# Antibody variants against a sigma-70 region 4 protein

The target is a Catenulispora protein containing an RNA polymerase sigma-70 region 4 domain.

Target sequence: MTERGAFREKFDALDAAMRATLVFRYREGLPLAHVAQLVEADVERLGPRIERALAGLGCGEEALRQRLDELRDDPGLSSFALITVVRAERRRRRFRLGGLVWRRA

Starting antibody Fv: VH: QVQLVQSGAEVKKPGASVKVSCKASGYTFDVVVDEWVRQAPRQGLEWMGEIILILGSIRLNQKFKDRVTMTRDTSTSTVYMELSSLRSEDTAVYYCARSIPRYPMQYWGQGTLVTVSS VL: DIVMTQTPLSLSVTPGQPASISCRSSQSLLDSAGNTELYWYLHKPGQPPQLLIYEVSKRFSGVPDRFSGSGSGTDFTLKISRVEAEDVGVYYCMQQYLRTNTFGGGTKVEIK

Predicted complex (target, then binder):
Amino acid sequence: MTERGAFREKFDALDAAMRATLVFRYREGLPLAHVAQLVEADVERLGPRIERALAGLGCGEEALRQRLDELRDDPGLSSFALITVVRAERRRRRFRLGGLVWRRA
Amino acid sequence: QVQLVQSGAEVKKPGASVKVSCKASGYTFDVVVDEWVRQAPRQGLEWMGEIILILGSIRLNQKFKDRVTMTRDTSTSTVYMELSSLRSEDTAVYYCARSIPRYPMQYWGQGTLVTVSS
Amino acid sequence: DIVMTQTPLSLSVTPGQPASISCRSSQSLLDSAGNTELYWYLHKPGQPPQLLIYEVSKRFSGVPDRFSGSGSGTDFTLKISRVEAEDVGVYYCMQQYLRTNTFGGGTKVEIK
Repeated sequence: MTERGAFREKFDALDAAMRATLVFRYREGLPLAHVAQLVEADVERLGPRIERALAGLGCGEEALRQRLDELRDDPGLSSFALITVVRAERRRRRFRLGGLVWRRA
Repeated sequence: QVQLVQSGAEVKKPGASVKVSCKASGYTFDVVVDEWVRQAPRQGLEWMGEIILILGSIRLNQKFKDRVTMTRDTSTSTVYMELSSLRSEDTAVYYCARSIPRYPMQYWGQGTLVTVSS
Repeated sequence: DIVMTQTPLSLSVTPGQPASISCRSSQSLLDSAGNTELYWYLHKPGQPPQLLIYEVSKRFSGVPDRFSGSGSGTDFTLKISRVEAEDVGVYYCMQQYLRTNTFGGGTKVEIK
């Protein structure tokens, strides 16, 4: 397995919010406050989560930025695509929580 | 080259509203945040708020939260800032600025003078 | 709200001499990812503001190396090693931490 292939498999295994977080923070270079708005995350918890994701990917921030830059033309990693997936996942999560509340009655 | 062109100067009476437009050209960036900053005579820069264009979500300086509305028209690359219930202390030059990846407020409009007088 | 306090309010500098501008925040600007979103802008007469320094110490493209930024936590400094006539204007720090952005009150730099 190529090193790019191993990275991509690990990256794709991250949840949608973390994939978007890494792209917005490292490829796009957005301040953490804006990243948190885009992915609907708690800005104060985001740093430790990023640190864990980087450790799991086995790469540093600069290497991650370079690899994400190489994927800039991937339509699934466009900013719009990432936001769309995050919003859909957040909506599904709310539905599941609402369904849970409904069912426990 | 990115350019931000704002609507022209306005004279308003206290209690009125003003709506300032900011049209961008030359854009190729994925994520853009439109910022609004004003400067009253002989005073410093004051951040008013921002809108993330792809979402339409807004962050506001609490000083203005009840008086400021921001909207966008993505088809024309234009954003609008409306300040209501104007007072004489709202007399200022109003700037739009665009934050792009890595560089907050890197591009600035020419400014719009709003004068509030009775 | 994070208050950004700049000192001095104004500087009158002989050309070729250094200048130093302080910016202090009311709370630490170190975010949860270990970054500090602290920026410096120059507002020259008759022009819109321009970005000089991003992320505390990084010079924006085309900014001369006589400008340097430093600091951490709550205390930040912009230094101009040799002030030139084109450096005249009002300097602002700006923070982009967590929930709001705020500018410092400004430091006017002029040539005497």

The site comprises a target loop, G29 to P31, and helical stretches around R25, H34, E44 and S79. Numbering runs sequentially along each chain. Every structure, gain, loss and neutral result here is a computational estimate, not a measurement.

## Heavy-chain V to Q at position 33

In our first baseline, this CDR-H1 valine rests against target H34. In a phrase, the prediction is much worse. Glutamine yields no reliable pose, so I can only suspect that this position prefers a hydrophobic side chain.

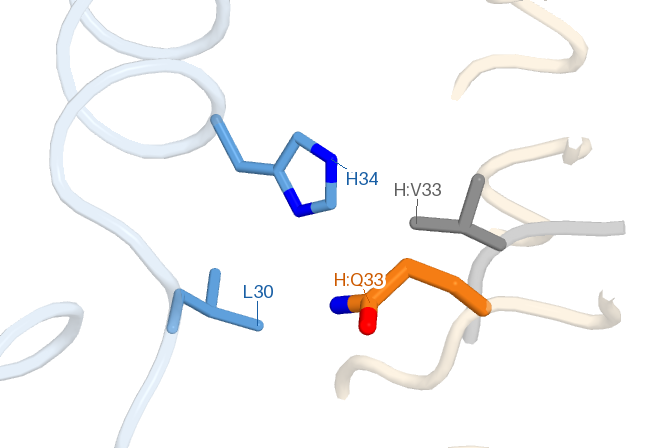
Heavy-chain V to Q at position 33 near target L30 and H34, with the old side chain gray, the new orange and the target blue. Dashes in these pictures mark polar contacts in a single prediction; the text goes by what most predictions agree on, which may be fewer bonds.

## Heavy-chain D to E at position 30

This CDR-H1 aspartate touches target S79. When you put glutamate in, predicted affinity rises, giving a new baseline. The extra methylene probably supplies reach: glutamate meets target S78 and hydrogen-bonds to both backbone and side chain of S79.

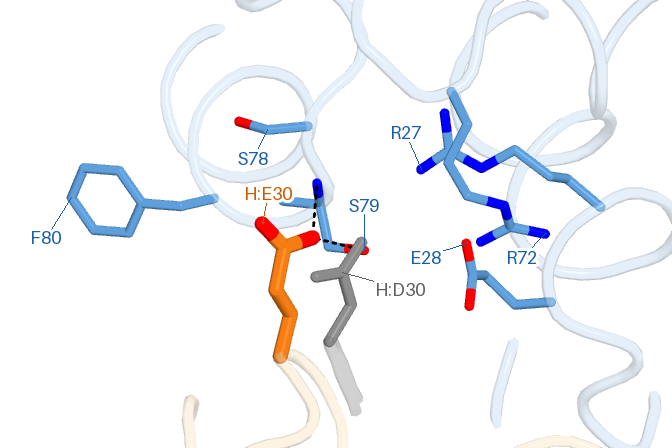
Heavy-chain D to E at position 30 near target S78, S79 and F80.

## Heavy-chain P to F at position 101, light-chain D to E at position 31

The CDR-H3 proline contacts target E28, and the CDR-L1 aspartate target L32. Predicted binding verdict: worsened. Both replacements keep their partners, but light-chain A33 leaves target L32. Either larger side chain might disturb the fit.

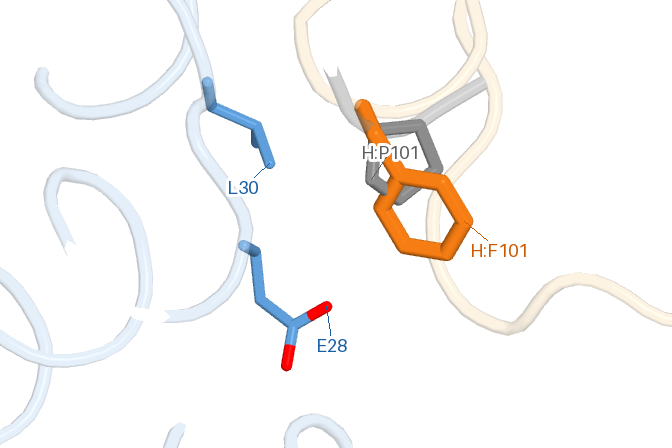
Heavy-chain P to F at position 101 near target E28 and L30.

## Light-chain Q to S at position 96

This CDR-L3 glutamine lies against target P31. My read of the prediction is a loss in affinity. Serine only grazes P31, apparently leaving a gap in this version of the loop.

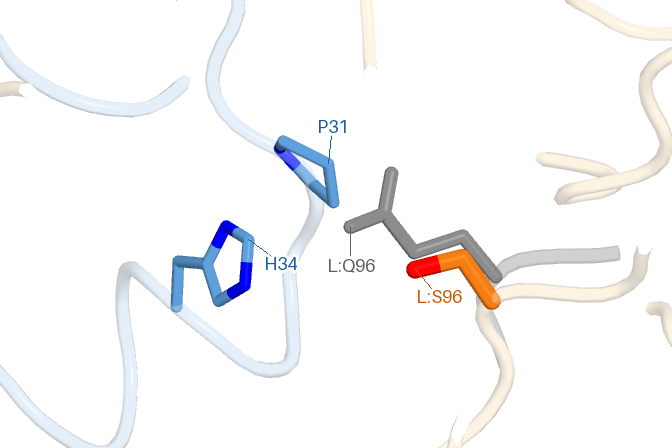
Light-chain Q to S at position 96 near target P31 and H34.

## Heavy-chain R to H at position 59

This CDR-H2 arginine leans on target Q37. With histidine, the modelled interface is about as strong, and the baseline stays. A new hydrogen bond to Q37 may offset lost packing between light-chain N35 and target R25.

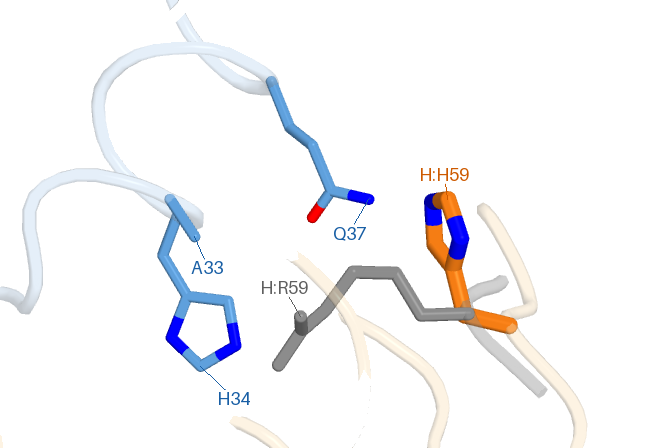
Heavy-chain R to H at position 59 near target H34 and Q37.

## Heavy-chain V to I at position 33 and P to L at position 104

The valine touches target H34, while the CDR-H3 proline has no steady partner. In a word, the prediction is better, and both mutations carry forward. Isoleucine keeps H34 and leucine reaches target P31. Added hydrophobic contact plausibly helps, though I cannot divide the credit.

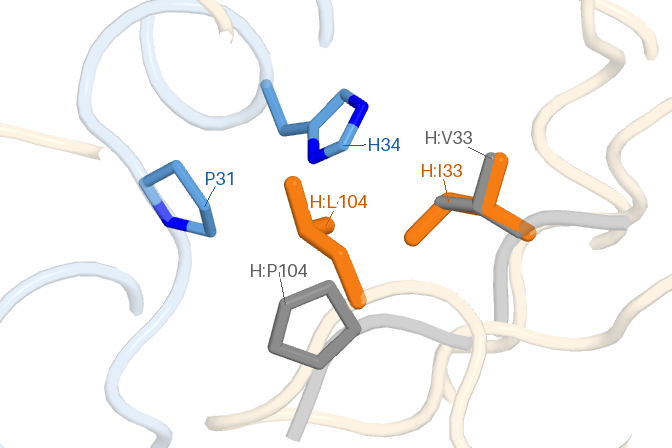
Heavy-chain V to I at position 33 and P to L at position 104 near target P31 and H34.

## Heavy-chain L to H at position 53, light-chain Q to S at position 96

The CDR-H2 leucine makes no lasting target contact; the glutamine now touches target P31 and A33 and hydrogen-bonds to H34. When you put both mutations in, predicted affinity falls sharply. Neither replacement engages the target. Losing glutamine's contacts probably hurts, and histidine may add an indirect cost.

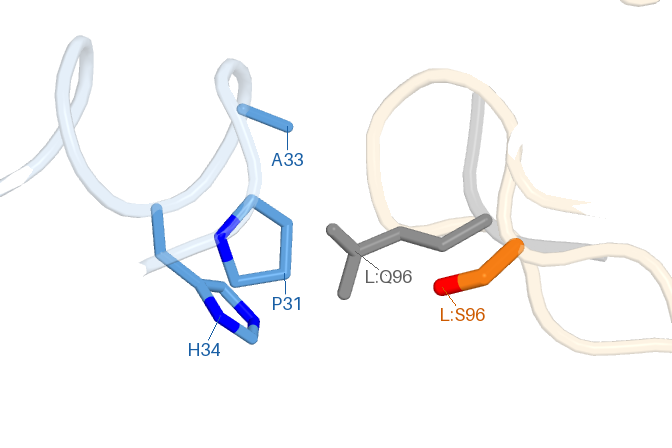
Light-chain Q to S at position 96 near target P31, A33 and H34.

## Heavy-chain E to S at position 50

This CDR-H2 glutamate sits against target H34 and hydrogen-bonds to it. Predicted binding verdict: greatly worsened. Serine holds no steady contact and the antibody adopts a different pose, suggesting that glutamate anchors its orientation.

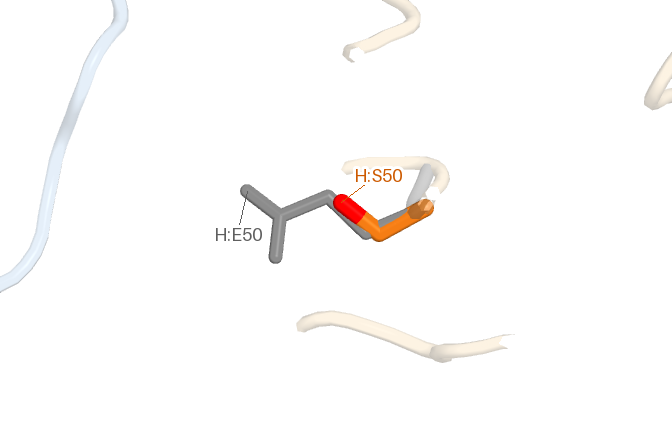
Heavy-chain E to S at position 50, with the old binder overlaid on the new pose.

## Heavy-chain V to Y at position 31

This CDR-H1 valine contacts target L30. My read is a large loss in predicted affinity. Tyrosine adds target F24, E28, L38 and S79, but heavy-chain E30, P101 and L104 each lose an interaction. The ring probably wedges its neighbours away.

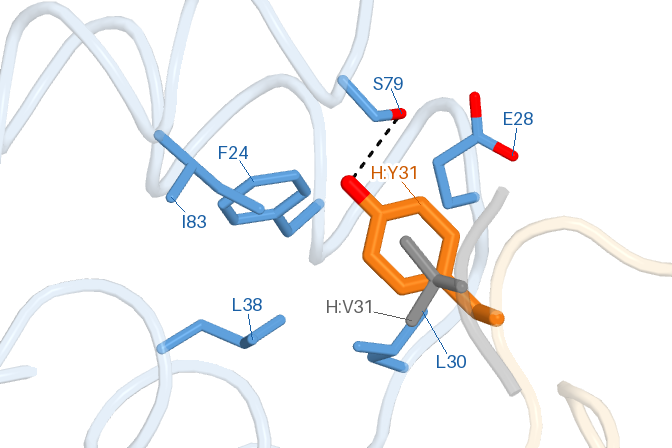
Heavy-chain V to Y at position 31 near target F24, E28, L30, L38 and S79.

## Heavy-chain R to H at position 102

This CDR-H3 arginine touches target G29, near the similarly charged target R65. With histidine, the modelled interface is neither clearly stronger nor weaker, so arginine stays. The G29 contact survives, and easing the repulsion apparently buys little.

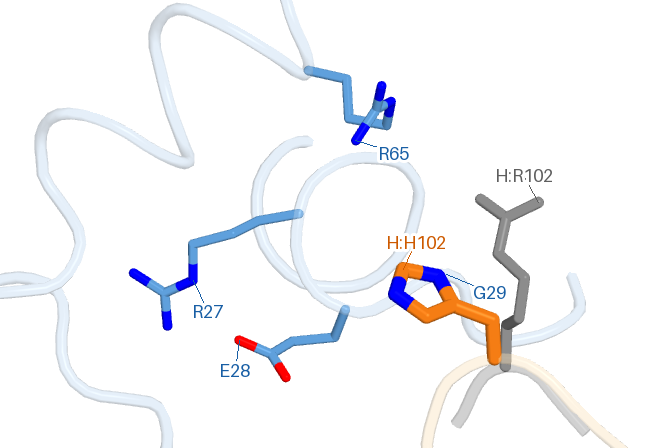
Heavy-chain R to H at position 102 near target G29 and R65.

## Heavy-chain E to D at position 30, light-chain D to E at position 31

The glutamate hydrogen-bonds to target S79 and the F80 backbone; the aspartate touches target L32. Summed up, the prediction is worse. Both replacements still touch the target, but heavy-chain D30 loses those bonds, consistent with insufficient reach. Light-chain S32 also loses its bond to the target V43 backbone, so both mutations may contribute.

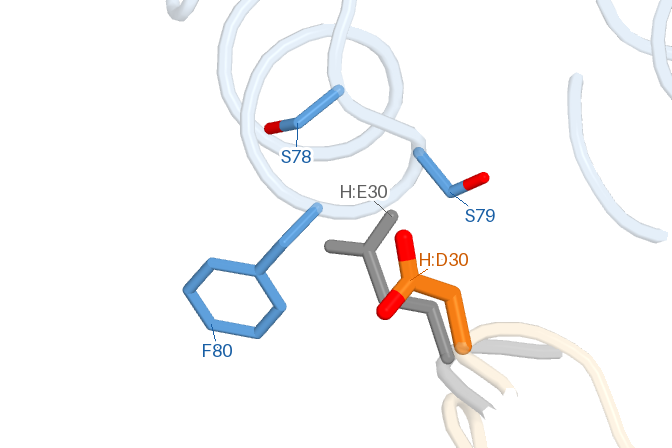
Heavy-chain E to D at position 30 near target S79 and F80.

## Heavy-chain L to F at position 55 and R to M at position 102

The CDR-H2 leucine meets target L38 and R87, and the arginine target G29. When you replace both, predicted affinity drops steeply. Phenylalanine finds target F24, L38 and I83, but methionine only brushes G29, and heavy-chain I52 and I54 lose contacts. Either mutation could be responsible.

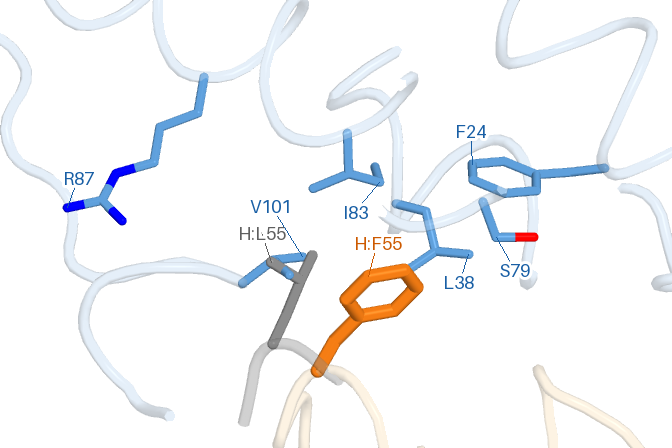
Heavy-chain L to F at position 55 near target F24, L38 and I83.

## Heavy-chain R to H at position 59, light-chain Q to S at position 96 and L to S at position 98

On the target, arginine contacts Q37; glutamine, P31, A33 and H34; and the CDR-L3 leucine, V43 and E44. Predicted binding verdict: improved, and all three join the baseline. The replacements hardly reach the target, while heavy-chain V31 and P101 gain target E28 and G29, respectively. These contacts don't readily explain the gain, but serine 96 hurt alone, so context seems to matter.

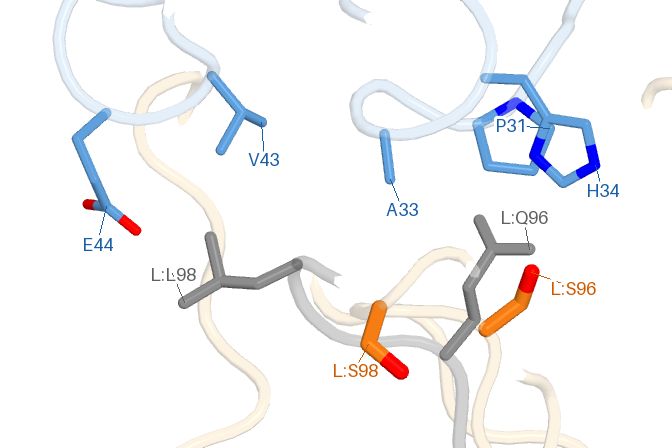
Light-chain Q to S at position 96 and L to S at position 98 near target P31, H34 and V43.

## Heavy-chain R to K at position 102, light-chain E to Q at position 37

The arginine touches target G29 near R25, and the CDR-L1 glutamate touches target P31. My read is a large predicted loss. Glutamine keeps P31, while lysine merely skims target E28 and G29. As with methionine, looser G29 packing may matter, though removing the light-chain charge could too.

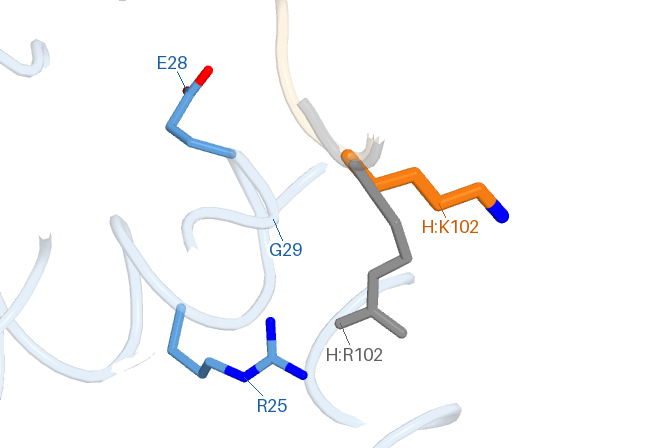
Heavy-chain R to K at position 102 near target R25, E28 and G29.

## Heavy-chain E to R at position 30 and L to F at position 55

The glutamate bonds to target S79 and R27 but sits near acidic E28; the leucine touches target L38 and I83. Under these mutations, the modelled interface becomes stronger, and both are kept. Arginine forms a salt bridge with E28 and bonds to its backbone, despite nearby target R72. Phenylalanine spans target F24, L38, S79 and I83. Charge pairing and aromatic packing may both help.

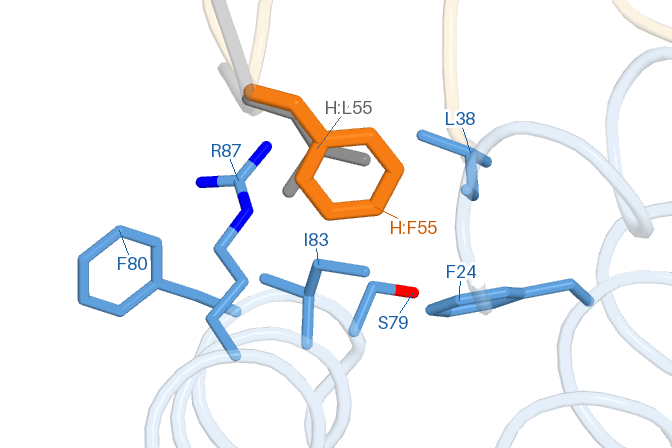
Heavy-chain L to F at position 55 near target F24, L38, S79 and I83.

## What the predictions favor

This last design is the best overall, predicted to be far better than the start. It carries heavy-chain R30, I33, F55, H59 and L104, with light-chain S96 and S98.

Final sequence: VH: QVQLVQSGAEVKKPGASVKVSCKASGYTFRVVIDEWVRQAPRQGLEWMGEIILIFGSIHLNQKFKDRVTMTRDTSTSTVYMELSSLRSEDTAVYYCARSIPRYLMQYWGQGTLVTVSS VL: DIVMTQTPLSLSVTPGQPASISCRSSQSLLDSAGNTELYWYLHKPGQPPQLLIYEVSKRFSGVPDRFSGSGSGTDFTLKISRVEAEDVGVYYCMQSYSRTNTFGGGTKVEIK

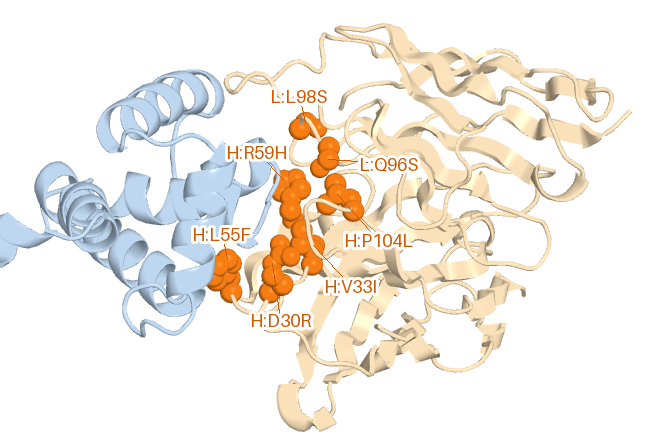
The final complex, with the target pale blue, the binder pale orange and the mutated side chains as orange spheres.

The predictions favor aliphatic side chains at heavy-chain 31, 33 and 104 over target L30 and P31, and a large hydrophobe at heavy-chain 55 against target L38 and I83. Heavy-chain 50 suits glutamate bonded to target H34, heavy-chain 30 a long side chain reaching target S79 or E28, and heavy-chain 102 arginine or histidine against target G29.

On the light-chain side, polar residues carry the final model: S32 bonds to the target's V43 and G47 backbone, N35 to target R25, Y97 to target E44, and R99 to target H34 and Q37.

The predictions disfavor heavy-chain Y31, Q33 and S50 and, less certainly, light-chain E31. Heavy-chain F55 and light-chain S96 appear in both gains and losses, so judge them alongside their accompanying mutations.